User: How can a small protein grip a surface crowded with lysines and polar side chains, with few hydrophobic footholds? The target is the fibrinogen-binding protein of Staphylococcus aureus, and the binder is a 76-residue minibinder.

Target: SEGYGPREKKPVSINHNIVEYNDGTFKYQSRPKFNSTPKYIKFKHDYNILEFNDGTFEYGARPQFNKPAAKTDATIKKEQKLIQAQNLVREFEKTHTVSAHRKAQKAVNLVSFEYKVKKMVLQERIDNVLKQGLVK

Starting binder: GLEEVLTPEQIREVEELYEELMRRMSEELRRTFMREFDELLRNFVRNTLRYGPSTPDEDAEILKEMLKDMFEIITR

Backbone model:
Amino acid sequence: SEGYGPREKKPVSINHNIVEYNDGTFKYQSRPKFNSTPKYIKFKHDYNILEFNDGTFEYGARPQFNKPAAKTDATIKKEQKLIQAQNLVREFEKTHTVSAHRKAQKAVNLVSFEYKVKKMVLQERIDNVLKQGLVK
Amino acid sequence: GLEEVLTPEQIREVEELYEELMRRMSEELRRTFMREFDELLRNFVRNTLRYGPSTPDEDAEILKEMLKDMFEIITR
Repeated sequence: SEGYGPREKKPVSINHNIVEYNDGTFKYQSRPKFNSTPKYIKFKHDYNILEFNDGTFEYGARPQFNKPAAKTDATIKKEQKLIQAQNLVREFEKTHTVSAHRKAQKAVNLVSFEYKVKKMVLQERIDNVLKQGLVK
Repeated sequence: GLEEVLTPEQIREVEELYEELMRRMSEELRRTFMREFDELLRNFVRNTLRYGPSTPDEDAEILKEMLKDMFEIITR
């Protein structure tokens, strides 16, 4: 025991910038650290989809025919944000302006985590324009 | 870190959202979410500190949306 009647939360785990306490609360601590180690996403229980550390996906061993699902409004919105980001990155690649950079970067930030690989590619395209320099 | 981009109040807001989302996950998913969020934060800070200053208000809202989206995808 850390002492009788502590008022202070006791950390039970620490992972990078996040501390978990014994009362179920979490605290972000500002500690920027680059990790070059690839990370893995655990298998999703739905659809038997395997994600590998290189960002590729494949279906698991279970042979299940995937019916095309009708798109939900949420999926449509996510796709529209991806298309918008693609268009704004393309415009940034044409113009090289500070304004186009801001629009492209903001749009790419809002691309869903579901499209992580495409999001990373769009970010690389932004980075390539930045290496060439910007105009007003 | 995040303090180079957001105000202390905005960092608190992000932390409160993060804590709420973490409470809503199983312990197994929490570990995955923590790792993904750490990478997300690192990239966010790097990309936000780039050429052309950003507004903290816009950046805070974008980060909160990114966090909610990540929660949805990981817990789906």

Advisor: Polar groups give up water when buried, so they need partners in return. All structures and outcomes here come from computation rather than experiment.

User: Which way do threonine 32 to arginine, glycine 52 to proline and isoleucine 73 to valine push binding?

Advisor: Sharply upward, as predicted, and all three carry forward. Arg32 in helix 2 now grazes target Phe113, loop position 52 still brushes target Arg102, and Val73 in helix 3 keeps isoleucine's contacts with target Phe113 and Glu114. Proline may stiffen the loop, but no substitution can be credited alone.

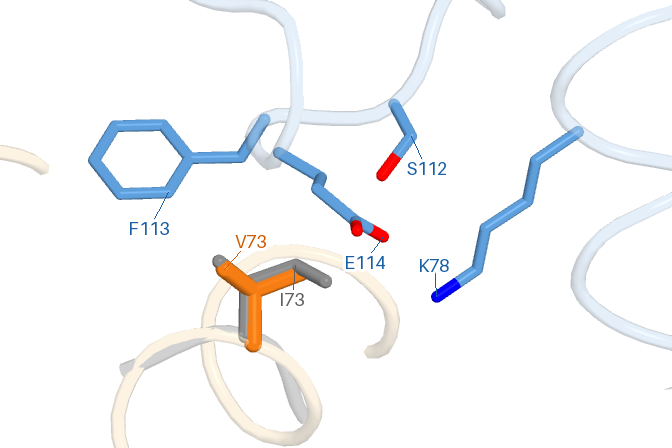
Isoleucine 73 to valine near target Phe113 and Glu114, with the old side chain gray, the new orange and target residues blue. Each close-up shows one of several predicted models, with close polar atoms joined by dashes; some don't hold up in repeat predictions, and the text doesn't count them.

User: Does methionine 70 to isoleucine reduce the binder's hold?

Advisor: Yes, the predicted hold falls greatly. Either helix 3 residue rests against target Phe113, but the binder shifts, losing links to target Gln123 and Asp127. Flexible methionine may fit the ring better than branched isoleucine.

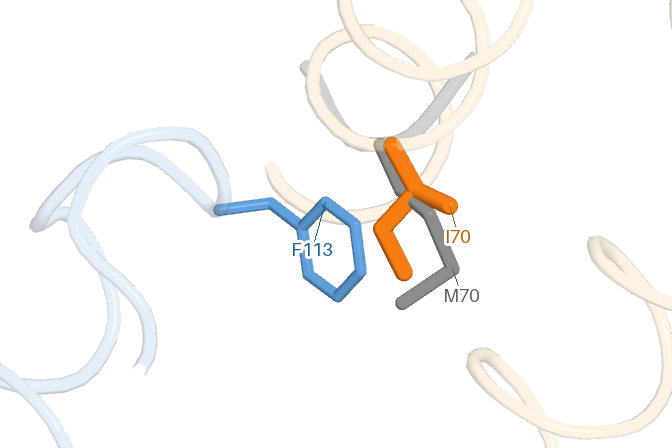
Methionine 70 to isoleucine beside target Phe113.

User: Do glutamate 16 to arginine, aspartate 69 to isoleucine and threonine 75 to aspartate leave binding intact?

Advisor: No, modelled binding is badly impaired. Binder Asp69 hydrogen-bonds to target Ser112 and the Phe113 backbone, which isoleucine's side chain cannot do. The binder docks differently, placing Ile69 by target Tyr47 and its neighbours. Positions 16 and 75 make no stable contact, so Asp69's loss is the likeliest cause, though not isolated.

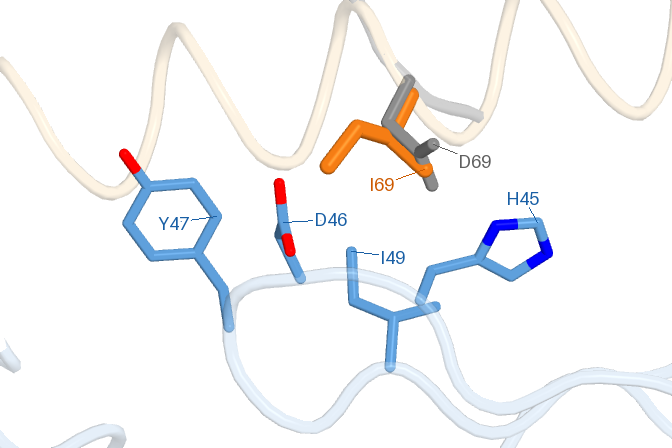
Aspartate 69 to isoleucine with target His45, Asp46, Tyr47 and Ile49.

User: Where do tyrosine 51 to valine and methionine 66 to glutamine take binding?

Advisor: Slightly upward in the prediction, making this the best design so far. Loop residue 51 trades target Val98, His101 and Leu134 for Arg102 and Gln105. In helix 3, where methionine leans on target Asn109, glutamine hydrogen-bonds to that residue's backbone and to target Lys119. Either change could supply the gain.

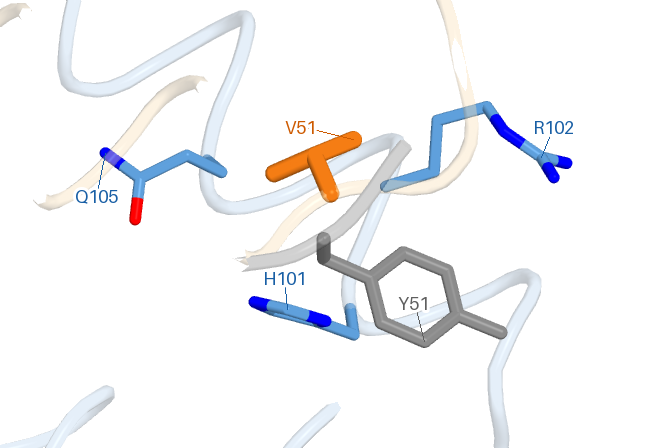
Tyrosine 51 to valine with target His101, Arg102 and Gln105.

User: Does valine 51 to threonine loosen the hold?

Advisor: No, the expected hold is about the same, and valine stays. Threonine keeps the contacts with target Arg102 and Gln105 and adds His101. The two side chains are similarly shaped, suggesting that shape matters more here than polarity.

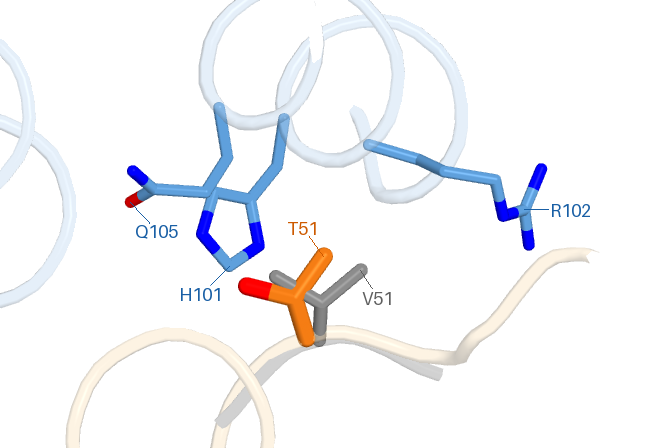
Valine 51 to threonine with target His101, Arg102 and Gln105.

User: Does binding survive arginine 24 to glycine and phenylalanine 37 to arginine?

Advisor: Yes, it is predicted to be essentially untouched, and neither is kept. Gly24 in helix 1 gives up contact with target Pro38, while position 37 has no lasting partner either way. Binder Glu58 loses its salt bridge to target Lys106, perhaps offset by binder Pro53 meeting target Arg102.

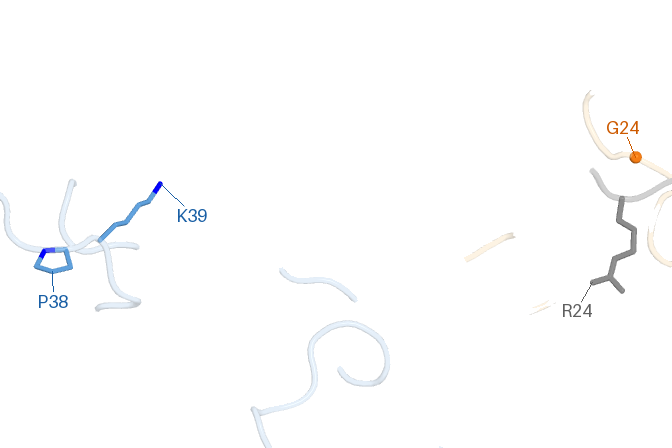
Arginine 24 to glycine near target Pro38 and Lys39.

User: In which direction do tyrosine 18 to histidine, glutamate 19 to isoleucine and arginine 23 to phenylalanine move binding?

Advisor: Steeply downward, by prediction. These helix 1 positions previously skim the target at most. Now His18 and Ile19 meet target Ile49, and Phe23 lies against target Pro11 and Phe57 through Gly60. The added hydrophobic surface may encourage this different docking.

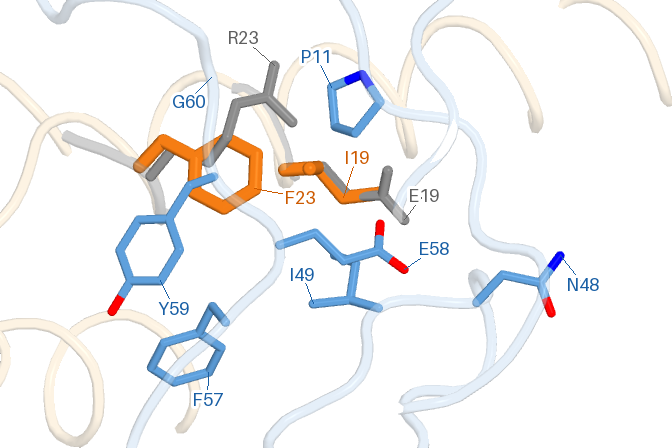
Arginine 23 to phenylalanine and glutamate 19 to isoleucine with target Pro11, Ile49 and Phe57 through Gly60.

User: Does glutamate 27 to tryptophan weaken the hold?

Advisor: No, the computed hold becomes slightly firmer, and Trp27 is kept. Neither residue at this helix 2 position steadily touches the target. A shift brings binder Ile62 against target Asn109, so the benefit is probably indirect.

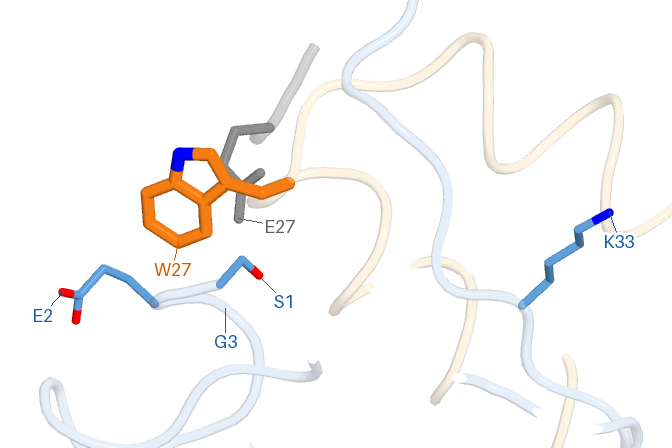
Glutamate 27 to tryptophan with target Ser1, Glu2, Gly3 and Lys33.

User: Does arginine 24 to glutamate leave binding intact?

Advisor: No, it impairs predicted binding. Arginine grazes target Lys39 through Ile41, and glutamate only Ile41. Helix 1 gains salt bridges elsewhere, but binder Asn47 and Val51 both lose their packing against target Gln105. Since the Gly24 design tolerates losing arginine, the added negative charge may be responsible.

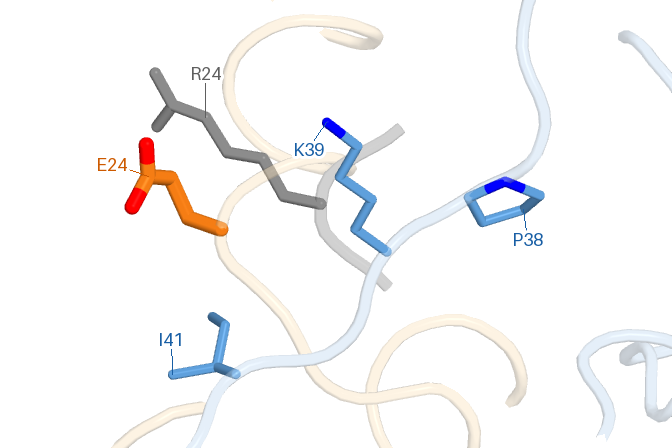
Arginine 24 to glutamate near target Pro38, Lys39 and Ile41.

User: Which way does binding go with asparagine 47 to tyrosine and valine 51 to serine?

Advisor: Far downward in the model. Tyr47 in helix 2 still touches target Gln105 and Gln123 but lacks asparagine's hydrogen bond to Gln123. The smaller Ser51 leaves target Arg102 and Gln105 and just reaches His101. Both losses plausibly contribute.

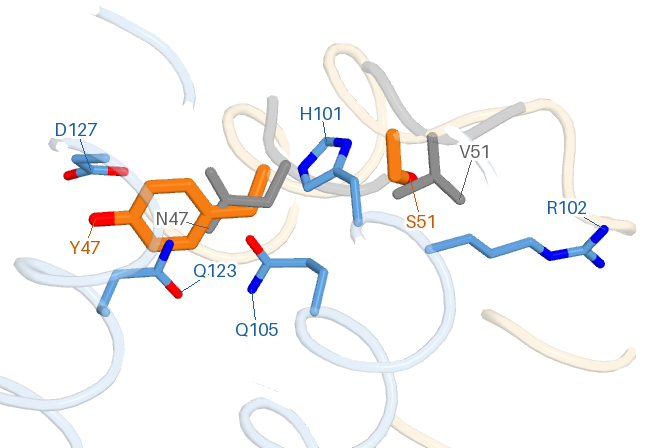
Asparagine 47 to tyrosine and valine 51 to serine with target His101, Arg102, Gln105 and Gln123.

User: Do methionine 25 to leucine, arginine 30 to valine and phenylalanine 71 to methionine reduce the hold?

Advisor: Yes, the predicted hold is reduced. None of these positions has a stable target contact before or after. Binder Glu58 loses its bridge to target Lys106, but the contacts do not explain which substitution matters.

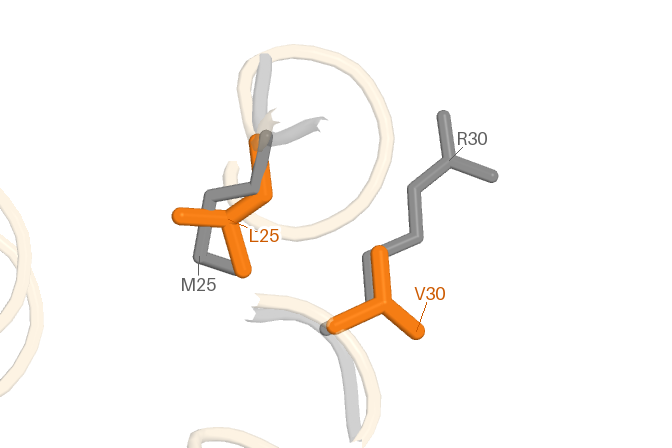
Arginine 30 to valine and methionine 25 to leucine, with no target residue near enough to draw.

User: Is binding preserved with glutamate 36 to leucine, proline 53 to tyrosine and arginine 76 to tyrosine?

Advisor: No, it is expected to weaken. Leu36 in helix 2 still touches target Phe113 but cannot pair with Lys116, and binder Glu39 also loses that lysine. Terminal Tyr76 exchanges a salt bridge with target Glu114 for contact with Ala61. A backbone hydrogen bond from Tyr53 to target Arg102 apparently cannot compensate.

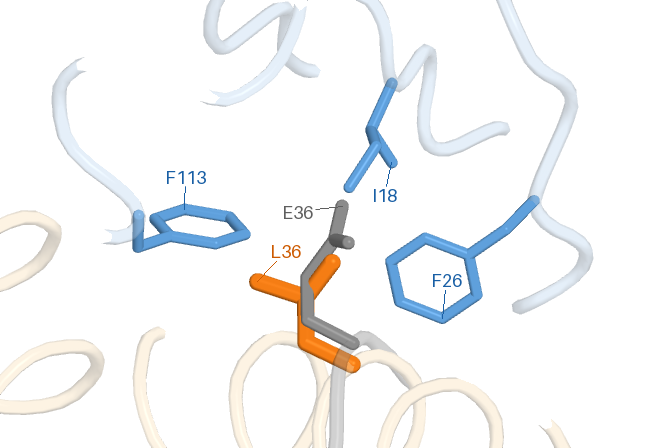
Glutamate 36 to leucine with target Ile18, Phe26 and Phe113.

User: Where do glutamate 39 to tryptophan, phenylalanine 44 to tyrosine and glutamate 58 to lysine push binding?

Advisor: Strongly downward in the prediction, with a different docking. The glutamates' bridges to target Lys116 and Lys106 disappear, and position 44 loses a faint contact with target Asn109. Trp39 lies against target Phe113, Lys116 and Met120, but removing two acids and adding a lysine probably suits this positive surface poorly.

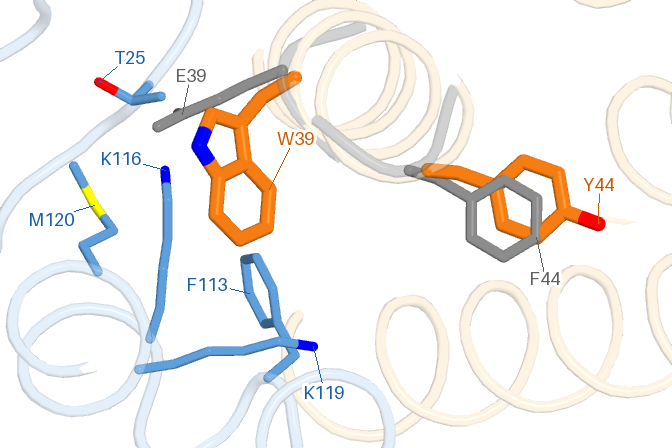
Glutamate 39 to tryptophan and phenylalanine 44 to tyrosine with target Phe113, Lys116, Lys119 and Met120.

User: Do methionine 25 to leucine, tryptophan 27 to proline and threonine 55 to isoleucine loosen the hold?

Advisor: No, the modelled hold hardly changes, and the set is not kept. Previously without partners, positions 27 and 25 now touch target Tyr40, the latter faintly, while 55 stays free. Lost contacts with target Arg102 and Lys106 may cancel any gain.

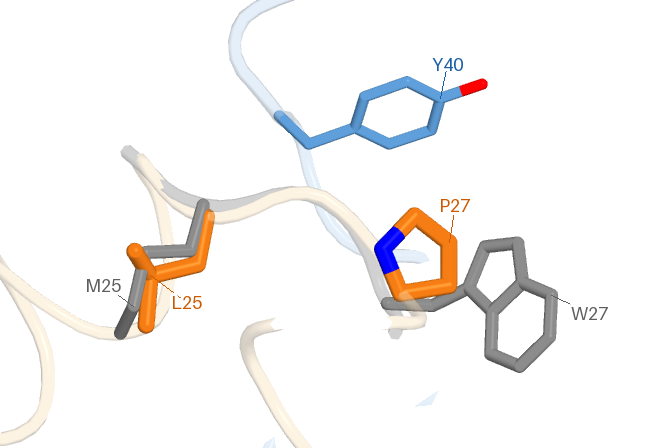
Tryptophan 27 to proline and methionine 25 to leucine near target Tyr40.

User: Do methionine 25 to leucine and glutamine 66 to methionine leave binding intact?

Advisor: Yes, and predicted binding improves slightly, so both stay. Loop position 25 remains without a steady partner. Met66 rests on target Asn109, giving up glutamine's hydrogen bonds, which therefore seem dispensable. Binder Ile62 gains contact with target Lys106, and binder Glu72 replaces Asp69 in pairing with target Lys78. The two substitutions' effects cannot be separated.

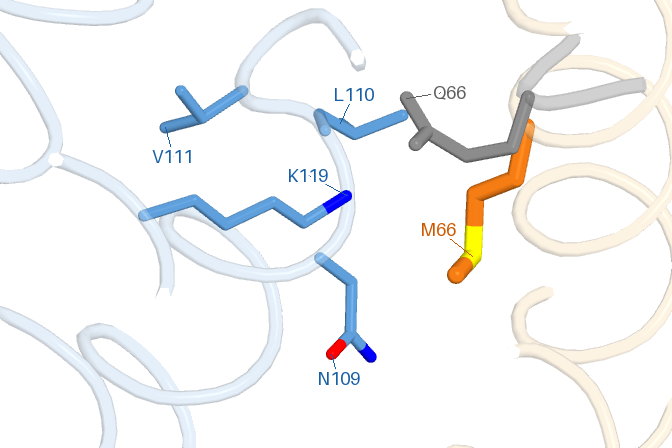
Glutamine 66 to methionine with target Asn109, Leu110, Val111 and Lys119.

User: Which design is best overall?

Advisor: That last one, predicted to bind far better than the start: GLEEVLTPEQIREVEELYEELMRRLSWELRRRFMREFDELLRNFVRNTLRVPPSTPDEDAEILKEMLKDMFEVITR

It differs by Leu25, Trp27, Arg32, Val51, Pro52 and Val73.

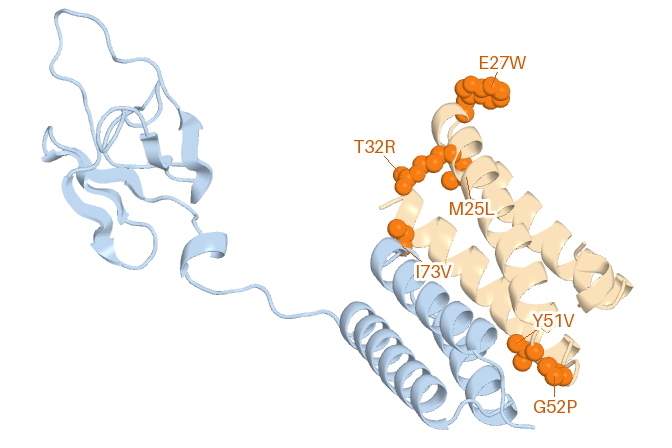
The final complex, with the target pale blue, the binder pale orange and side chains that differ from the start as orange spheres.

User: What does this target want from a binder?

Advisor: The predictions favor matched charges along helices 2 and 3: binder Glu36 and Glu39 for target Lys116, Glu58 for Lys106, and Glu72 for Lys78, with binder Arg50 and Arg76 meeting target Asp127 and Glu114. They favor short hydrogen-bonding side chains too, binder Asn47 for target Gln123 and Asp69 for Ser112 and the Phe113 backbone.

For packing, they favor binder Met70 and Val73 against target Phe113, Ile62 and Met66 against Asn109, and valine or threonine at binder position 51. They disfavor isoleucine at 70 and glutamate at 24. On the less certain evidence of combined substitutions, they also disfavor replacing paired polar residues with hydrophobic ones and making helix 1 greasier.